# Designing a minibinder against divalent cation tolerance protein

Target, divalent cation tolerance protein: MFSICYVTTPTMIVASTLSKILVQNRRVAACVNIVPSVTSVYEWEGELKEDTECLMIIKTQTSRVKDIIELVKANHPYDCPEIISMPMGEGYVPYLDWISQKTGSRIG

Starting binder, 91 residues: GKMTKKEILATFKEDIEMLKNEKKSKLTEKDAKKAEKEFIKKLDKLPDEVDEEKALLLILFNMIRLMRKYLPNDRLKSEEEVEEEEKELLQ

The predicted pose of the binder on its target:
């Protein structure tokens, strides 16, 4: 079972640092793509907001998603950060196997 | 892995430069130099080598503090929350 997580951050500094920890130090994500500029449109206290943010696209095993949520929540600059996940559908099997290899140490 | 104090400071300086260049940043060169000096004081209290994750989080918490001051955003957590998180990290 594989999942994709989305996390937005206010700056590349935050996205890059969290990505290094997730992939290298904690090994709870196999890969993070960082989209350097997205526009976040939302309403806040009666005002329409348009913020420039970074988007982290995190590829992992479904079993590691809770670890990612906990790590990002604890170290994210926002009070209520966007941390969401979705199940991955069918994928290229060798790549999916690689995800398992990179993130499987918790079960092993 | 581990990071040396020299590597930690170099990473912090790179992050400061990125913060200065953020579109709405109010961080001046003078304030950046002051922030570097204050961070060096924190590094002086640490061992010569620091666990890599701990070092990266230390840098991150100090960058969040600077973002609050020089790139304010309604969604940022309070100074008190960041201070508590750093204190726990360094225990």
């Amino acid at each position: 079972m594989f999942s994709i997580c989305y996390v937005t951050t206010p700056t590349m500094i935050v996205a890059s640092t969290l990505s290094k920890i997730l992939v290298q130090n904690r090994r709870v994500a196999a890969c993070v793509n960082i989209v350097p500029s997205v526009t976040s449109v939302y309403e806040w206290e009666g005002e329409l907001k348009e913020d420039t943010e970074c988007l982290m696209i995190i590829k992992t095993q479904t079993s590691r998603v809770k670890d990612i949520i906990e790590l990002v929540k604890a170290n994210h600059p926002y009070d209520c950060p966007e941390i969401i996940s979705m199940p991955m559908g069918e994928g290229y099997v060798p790549y999916l196997d690689w995800i398992s290899q990179k993130t499987g140490s918790r079960i092993g | 892995g581990k990071m040396t104090k020299k590597e930690i400071l170099a990473t912090f300086k790179e992050d400061i430069e990125m913060l200065k260049n953020e579109k709405k940043s109010k961080l001046t060169e003078k304030d950046a130099k002051k922030a570097e000096k204050e961070f060096i004081k924190k590094l002086d209290k640490l061992p010569d080598e620091v666990d890599e994750e701990k070092a990266l989080l230390l840098i991150l918490f100090n960058m969040i503090r600077l973002m609050r001051k020089y790139l304010p955003n309604d969604r940022l957590k309070s100074e008190e929350e960041v201070e508590e998180e750093e204190k726990e990290l360094l225990q």

The site on the target combines a helical face from Met12 to Arg26, a stretch from Lys73 to Glu82, and strand residues including Tyr42, Trp44, Lys49 and Glu53. The binder lays helix 3 along the helical face, while the following loop reaches toward the target's Pro77, Tyr78 and strands.

Structures and effects on binding alike are judged by computation, not measured. Each candidate is made from, and compared with, the best design so far, called the working design. Edits always refer to the binder.

## Helix 3 and the residues beyond it

What does Leu60Gln, in the middle of helix 3, do to predicted affinity?

Result: Predicted affinity decreases sharply. Leucine rests against the target's Val14, Thr17 and Asn75. Glutamine leaves Val14 and Thr17, touching His76 and hydrogen bonding to the Asn75 backbone. The binder's Glu53 and Leu57 also lose the target's Ile21. A new hydrogen bond apparently cannot replace the nonpolar fit.

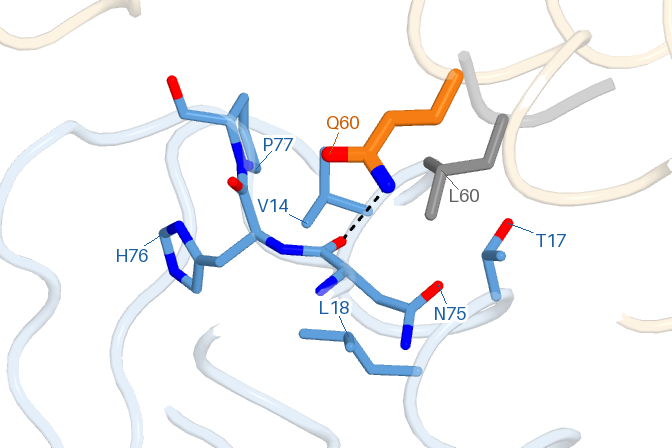
Leu60Gln near the target's Val14, Thr17, Asn75 and His76, with the old side chain gray, the new one orange and target residues blue. Dashes in these pictures mark polar contacts in a single prediction; a bond that most other predictions lack is treated as absent in the text.

How does a candidate with Leu71Ala in the loop and Glu85Ile in helix 4 fare?

Result: It ranks lower. Alanine gives up leucine's faint contact with the target's Thr11, while position 85 still only grazes the target's Ala74. The binder's Glu22 and Met67 lose Thr11 too, and Met67 loses Val14. That loosening may matter, but neither edit can be singled out.

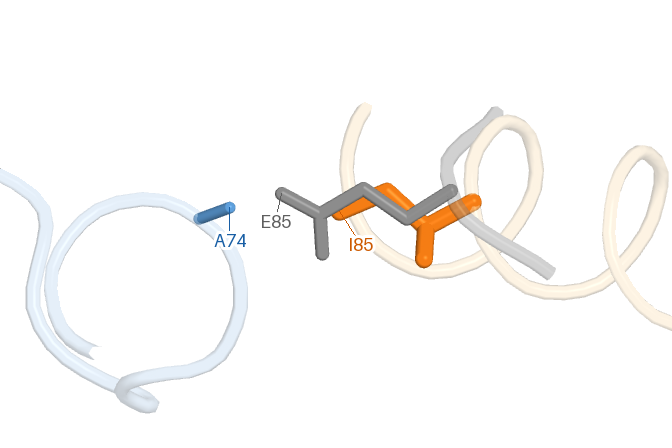
Glu85Ile beside the target's Ala74.

What follows from Leu60Ile in helix 3 with Glu81Gln in helix 4?

Result: Predicted binding is greatly reduced. Isoleucine keeps the target's Thr17 but exchanges Val14 and Asn75 for Leu18, and the binder's Met67 slips off Thr11 and Val14. Glutamine removes a negative charge near the target's Asp79. That should be helpful, so suspicion falls on isoleucine's different branching, though the pair cannot prove it.

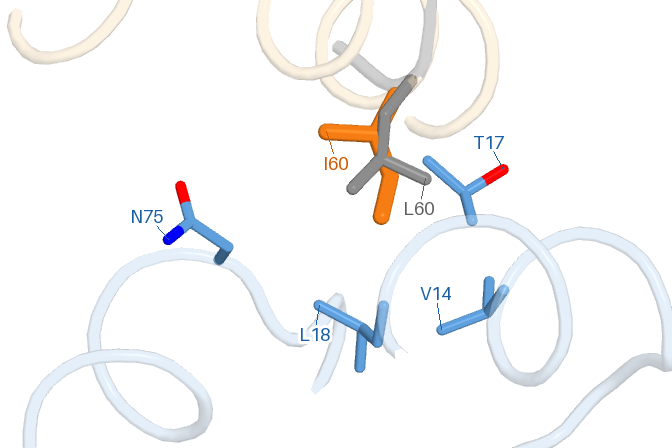
Leu60Ile among the target's Val14, Thr17, Leu18 and Asn75.

How does the interface respond to Met67Ile in helix 3 and Lys77Asn in the loop?

Result: The modelled interaction gets much weaker. Methionine reaches the target's Pro10, Thr11 and Val14, whereas the shorter isoleucine meets Pro77 instead. Lysine lies against the target's Pro77 and Tyr78 and hydrogen bonds to the His76 and Pro77 backbone; asparagine merely brushes Asp79. Either loss could be responsible.

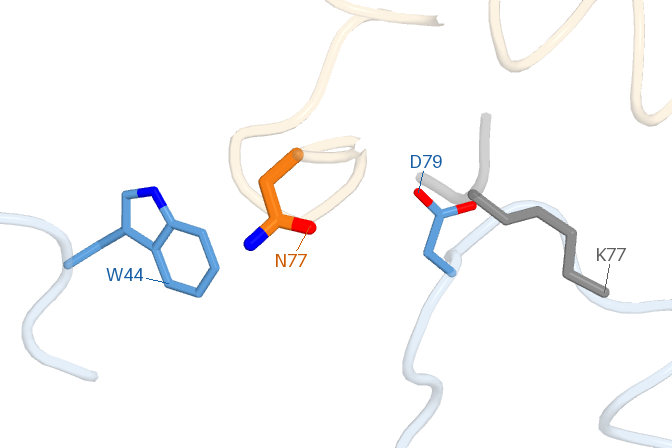
Lys77Asn with the target's Trp44 and Asp79, the old binder superimposed on the new pose.

Where do Ile64Leu in helix 3 and Glu81Ala in helix 4 leave predicted affinity?

Result: Predicted affinity decreases. Leucine touches the target's Pro77 just as isoleucine does, and alanine removes the like charge near Asp79. The binder's Leu76, however, loses Pro77, which hints at a poorer fit around that ring without showing which edit causes it.

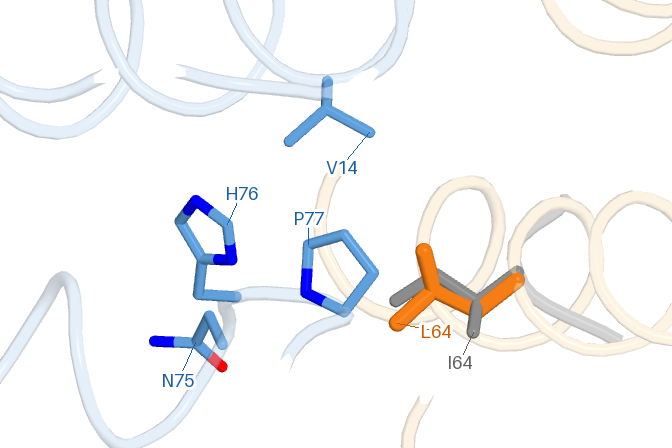
Ile64Leu near the target's Val14, Asn75, His76 and Pro77.

## The loop, helix 4 and the helix 3 face

What is the effect of Arg75Ile in the loop?

Result: This edit is predicted to impair binding severely. Arginine forms a salt bridge with the target's Glu53, lies against Tyr78 and shares a backbone hydrogen bond with Asp79. Isoleucine retains only Tyr78. The position seems to need a long, positively charged side chain that can reach the acid.

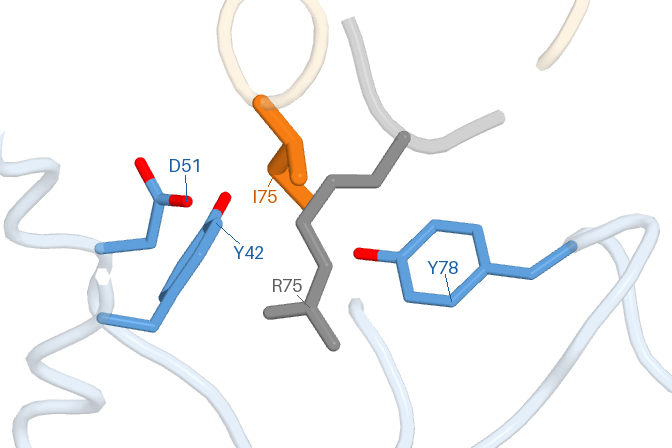
Arg75Ile with the target's Tyr42, Asp51 and Tyr78, the old binder superimposed on the new pose.

What happens with Glu85Asn in helix 4?

Result: Predicted binding is improved, and Asn85 joins the working design. Like glutamate, asparagine only skims the target's Ala74. Elsewhere, the binder's Arg75 gains the target's Tyr42 and Trp44 and a hydrogen bond to the Cys80 backbone. The benefit may be indirect, but the same aromatic contacts appear in the lower-ranked candidate carrying Glu85Ile, so they are not a full explanation.

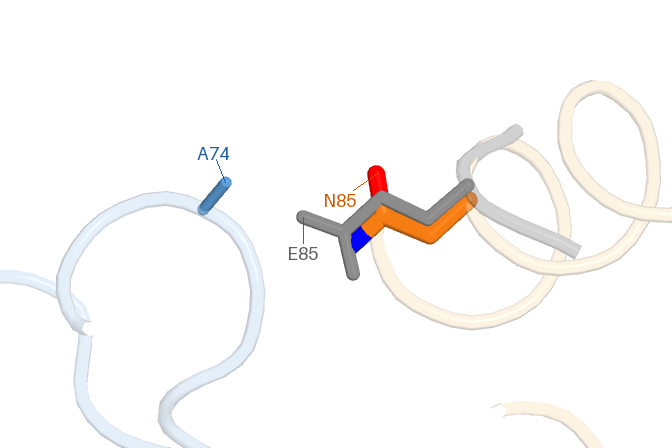
Glu85Asn beside the target's Ala74.

How does Leu60Ser in helix 3 compare with the working design?

Result: It ranks far lower. Serine hydrogen bonds to the target's Asn75 but gives up leucine's contacts with Val14 and Thr17, and the binder's Glu53 and Leu57 again lose Ile21. As with glutamine, a polar group seems a poor substitute for leucine on this surface.

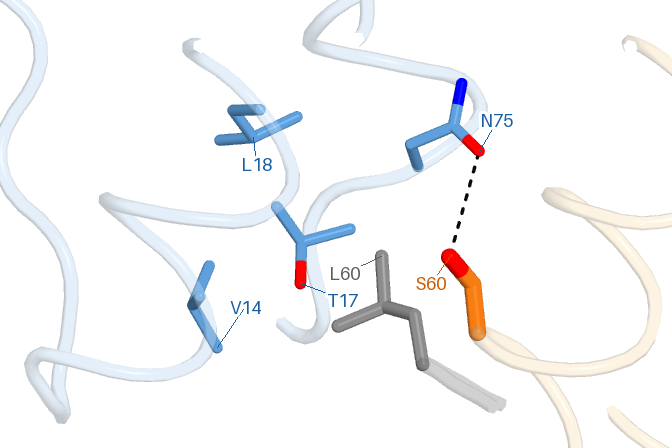
Leu60Ser among the target's Val14, Thr17, Leu18 and Asn75.

What comes of combining Glu53Leu in helix 3 with Arg75His in the loop?

Result: Predicted affinity decreases steeply. The binder cannot be placed reliably, so its new contacts are unknown. The edits remove the side chains that form salt bridges with the target's Arg26 and Glu53, respectively. Losing both plausibly unsettles the complex, though their shares cannot be separated.

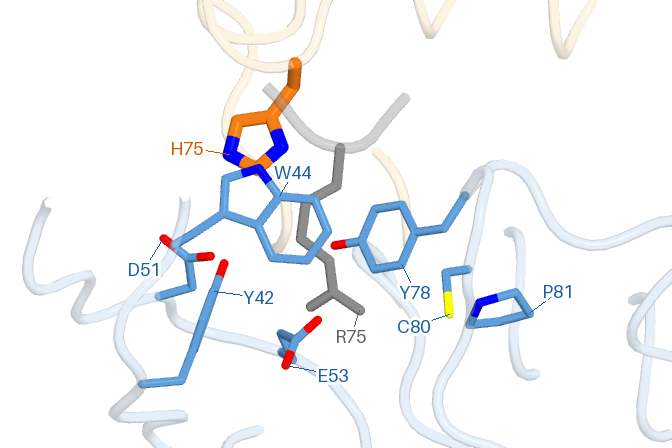
Arg75His near the target's Tyr42, Trp44, Glu53 and Tyr78, the variant superimposed on the earlier design's pose.

How does Glu22Tyr, in the loop after helix 1, fare alongside Leu60Ile?

Result: The modelled interaction gets far weaker. Tyrosine keeps glutamate's contact with the target's Thr11 and adds a hydrogen bond to the Met12 backbone. Isoleucine again trades Val14 for Leu18, while the binder's Met67 loses Val14 and its Arg75 loses Tyr42 and Trp44. The recurring shift points toward position 60, without clearing tyrosine.

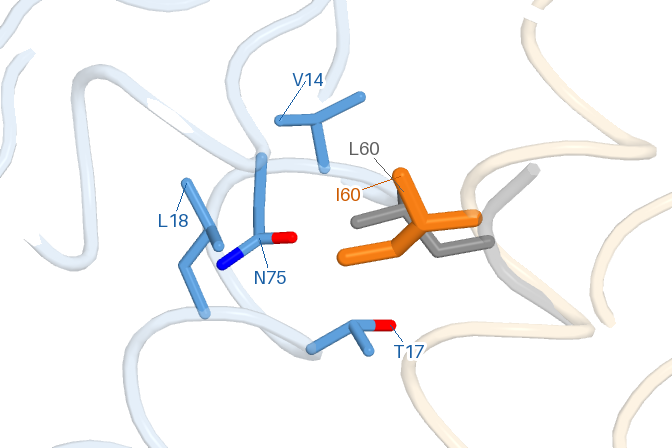
Leu60Ile with the target's Val14, Thr17, Leu18 and Asn75.

What do the adjacent loop edits Arg75Phe and Leu76Lys do?

Result: Together they are predicted to impair binding greatly. Phenylalanine keeps arginine's contacts with the target's Tyr42, Trp44 and Tyr78 and the Asp79 backbone bond, but loses the Glu53 salt bridge and the bond to Cys80. Lysine lacks leucine's close fit against the target's Pro77 and Tyr78. Both edits may contribute, but every replacement of Arg75 removes the group that pairs with the acid.

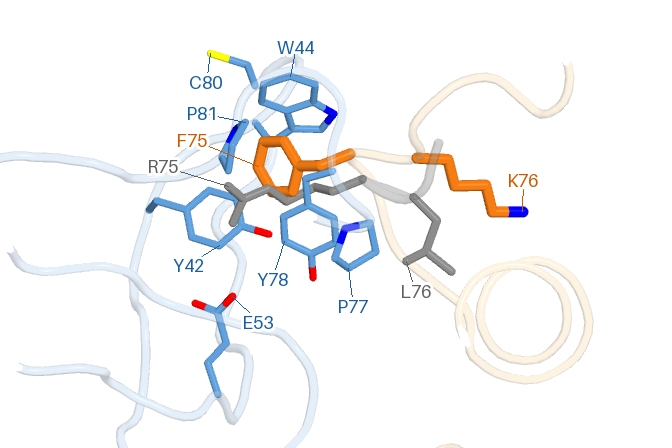
Arg75Phe and Leu76Lys near the target's Tyr42, Trp44, Glu53, Pro77 and Tyr78.

## Helix 2 and the flanks of the interface

Does Ala32Met in helix 2 alter predicted binding?

Result: Predicted binding is essentially unchanged, and Ala32 stays. Neither side chain makes lasting contact with the target, which probably explains the indifference. A new hydrogen bond from the binder's Glu22 to the target's Met12 backbone brings no evident gain.

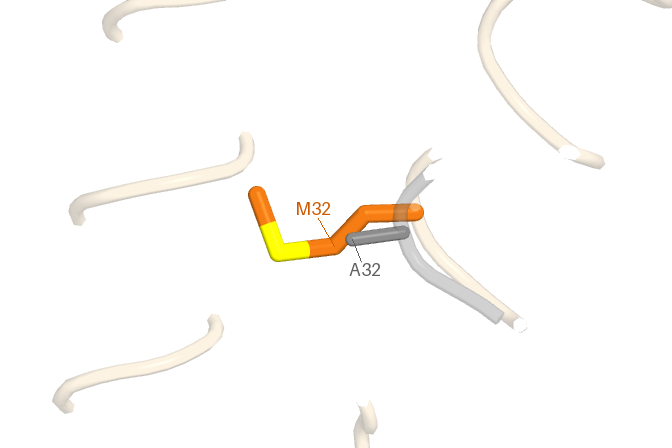
Ala32Met, with no target residue close enough to be drawn.

What does Glu53Phe near the start of helix 3 do?

Result: Predicted affinity decreases greatly. Phenylalanine keeps glutamate's contacts with the target's Ile21, Asn25 and Arg26 and also reaches the target's Leu71, but it cannot form the salt bridge with Arg26. Charge pairing appears to be worth more here than extra nonpolar surface, consistent with the candidate carrying Glu53Leu.

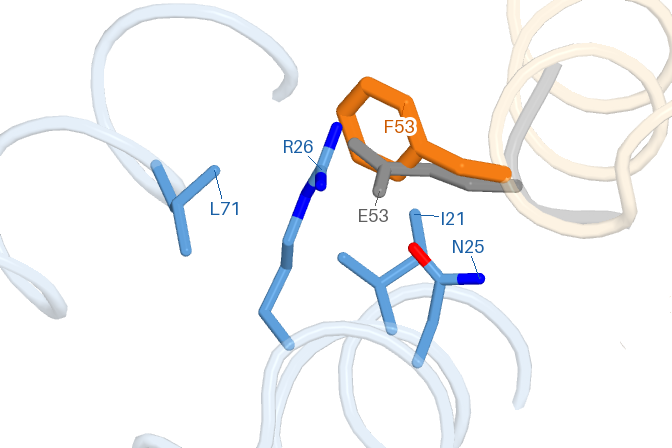
Glu53Phe with the target's Ile21, Asn25, Arg26 and Leu71.

How does the pairing of Leu76Phe in the loop and Glu81Lys in helix 4 rank?

Result: It ranks higher, and both edits enter the working design. Phenylalanine retains the target's Pro77 and Tyr78 and extends to Pro10, which the binder's Met67 releases; aromatic rings often sit well against proline. Lysine makes no persistent contact but removes the like charge near the target's Asp79. Neither edit is tested alone, and earlier pairs that remove this charge rank lower, so the credit cannot be divided.

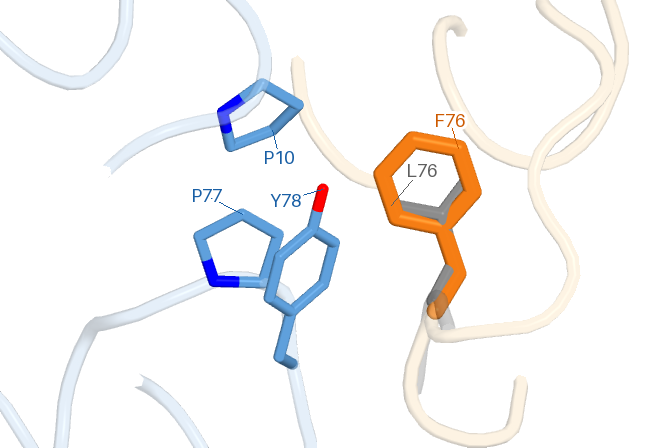
Leu76Phe against the target's Pro10, Pro77 and Tyr78.

What is the effect of Glu22Leu in the loop after helix 1?

Result: The candidate ranks about level, so Glu22 remains. Leucine touches the target's Thr11 just as glutamate does, suggesting that this contact does not depend on charge.

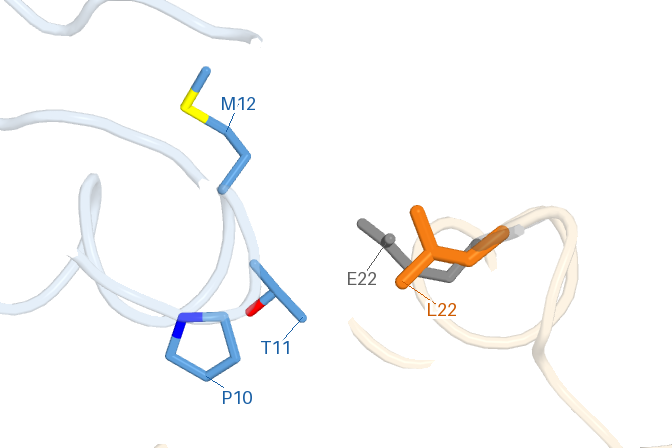
Glu22Leu near the target's Pro10, Thr11 and Met12.

## Along the target's helical face

What happens when Glu22Leu is combined with Leu60Ile?

Result: Predicted binding is reduced. Leu22 still meets the target's Thr11, and Ile60 keeps Val14 and Thr17 while adding Ile13. Since Glu22Leu alone makes little difference, isoleucine is the likely cause. Losing Val14 therefore cannot be its whole problem; branching close to the backbone may fit this helix position less well. The binder's Asp74 also approaches the target's like-charged Glu45.

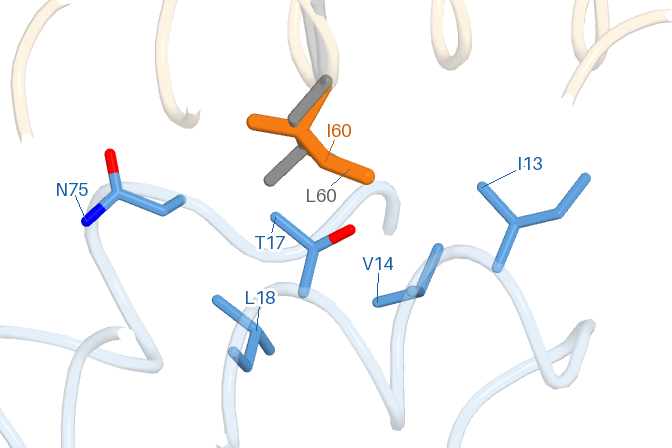
Leu60Ile among the target's Ile13, Val14, Thr17, Leu18 and Asn75.

How do Glu52Asp and Met63Ile, both in helix 3, affect the interaction?

Result: The modelled interaction stays about as strong, and neither edit is kept. Aspartate preserves glutamate's hydrogen bond to the target's Asn25, and isoleucine preserves methionine's contact with Ile13. Each seems able to do its predecessor's job.

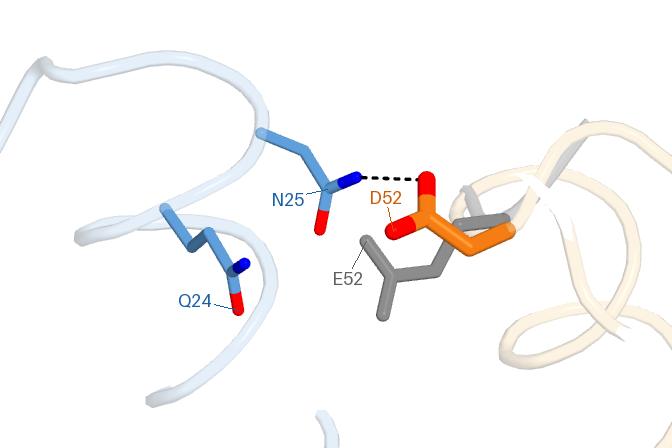
Glu52Asp beside the target's Gln24 and Asn25.

What about Leu60Phe together with Met63Ile?

Result: This candidate ranks much lower. Ile63 still touches the target's Ile13. Phenylalanine adds the target's Leu18 and Asn75 to Val14 and Thr17, but the binder's Leu56 loses Ile21 and its Phe61 loses Asn75. Because Met63Ile is tolerated in the previous pair, the ring is the likelier cause, perhaps being too bulky for its neighbours to stay seated.

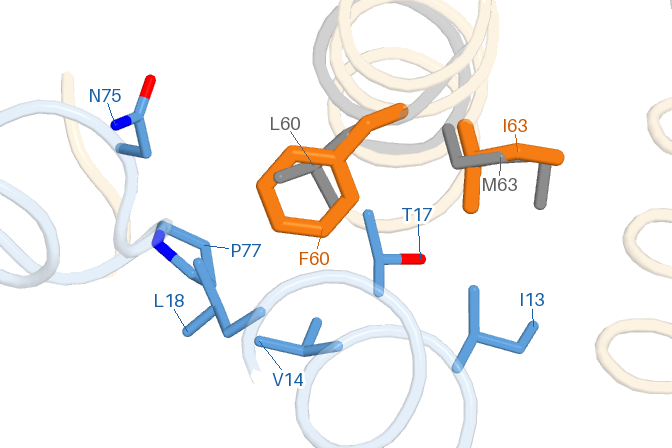
Leu60Phe and Met63Ile near the target's Ile13, Val14, Thr17, Leu18 and Asn75.

What does Glu52Asp do on its own?

Result: Predicted affinity holds roughly steady, and Glu52 stays. The shorter acid still hydrogen bonds to the target's Asn25, so either length appears to serve.

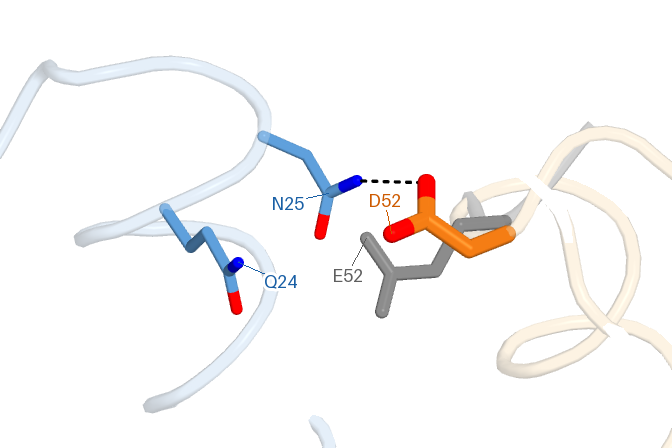
Glu52Asp near the target's Gln24 and Asn25.

## The whole interface

The best design overall carries Leu76Phe, Glu81Lys and Glu85Asn. It ranks far higher than the starting binder, and its interface is predicted with confidence.

Final sequence: GKMTKKEILATFKEDIEMLKNEKKSKLTEKDAKKAEKEFIKKLDKLPDEVDEEKALLLILFNMIRLMRKYLPNDRFKSEEKVEENEKELLQ

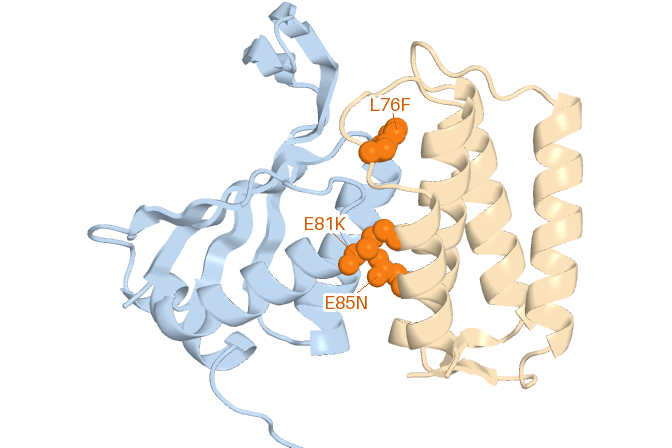
The final complex, with the target pale blue, the binder pale orange and the side chains that differ from the start as orange spheres.

## What this target wants from a binder

The predictions favor a nonpolar helix face centred on the binder's Leu60, against the target's Val14 and Thr17. Every candidate with a polar, beta-branched or aromatic residue there ranks lower. They also favor charge pairs on either side: the binder's Glu53 with the target's Arg26, and the binder's Arg75 with the target's Glu53. Nonpolar replacements are best avoided at both, even when they keep other contacts.

Around the target's Pro10, Pro77 and Tyr78, the favored design has phenylalanine at binder position 76, with Lys81 and Asn85 in helix 4 in place of acids. The binder's Ile64, Met67 and Lys77 are worth keeping, although the evidence comes only from paired edits. Binder positions 22, 32, 52 and 63 look more forgiving, accepting leucine, methionine, aspartate and isoleucine, respectively. Above all, the predictions favor matching shape and charge over simply adding contacts.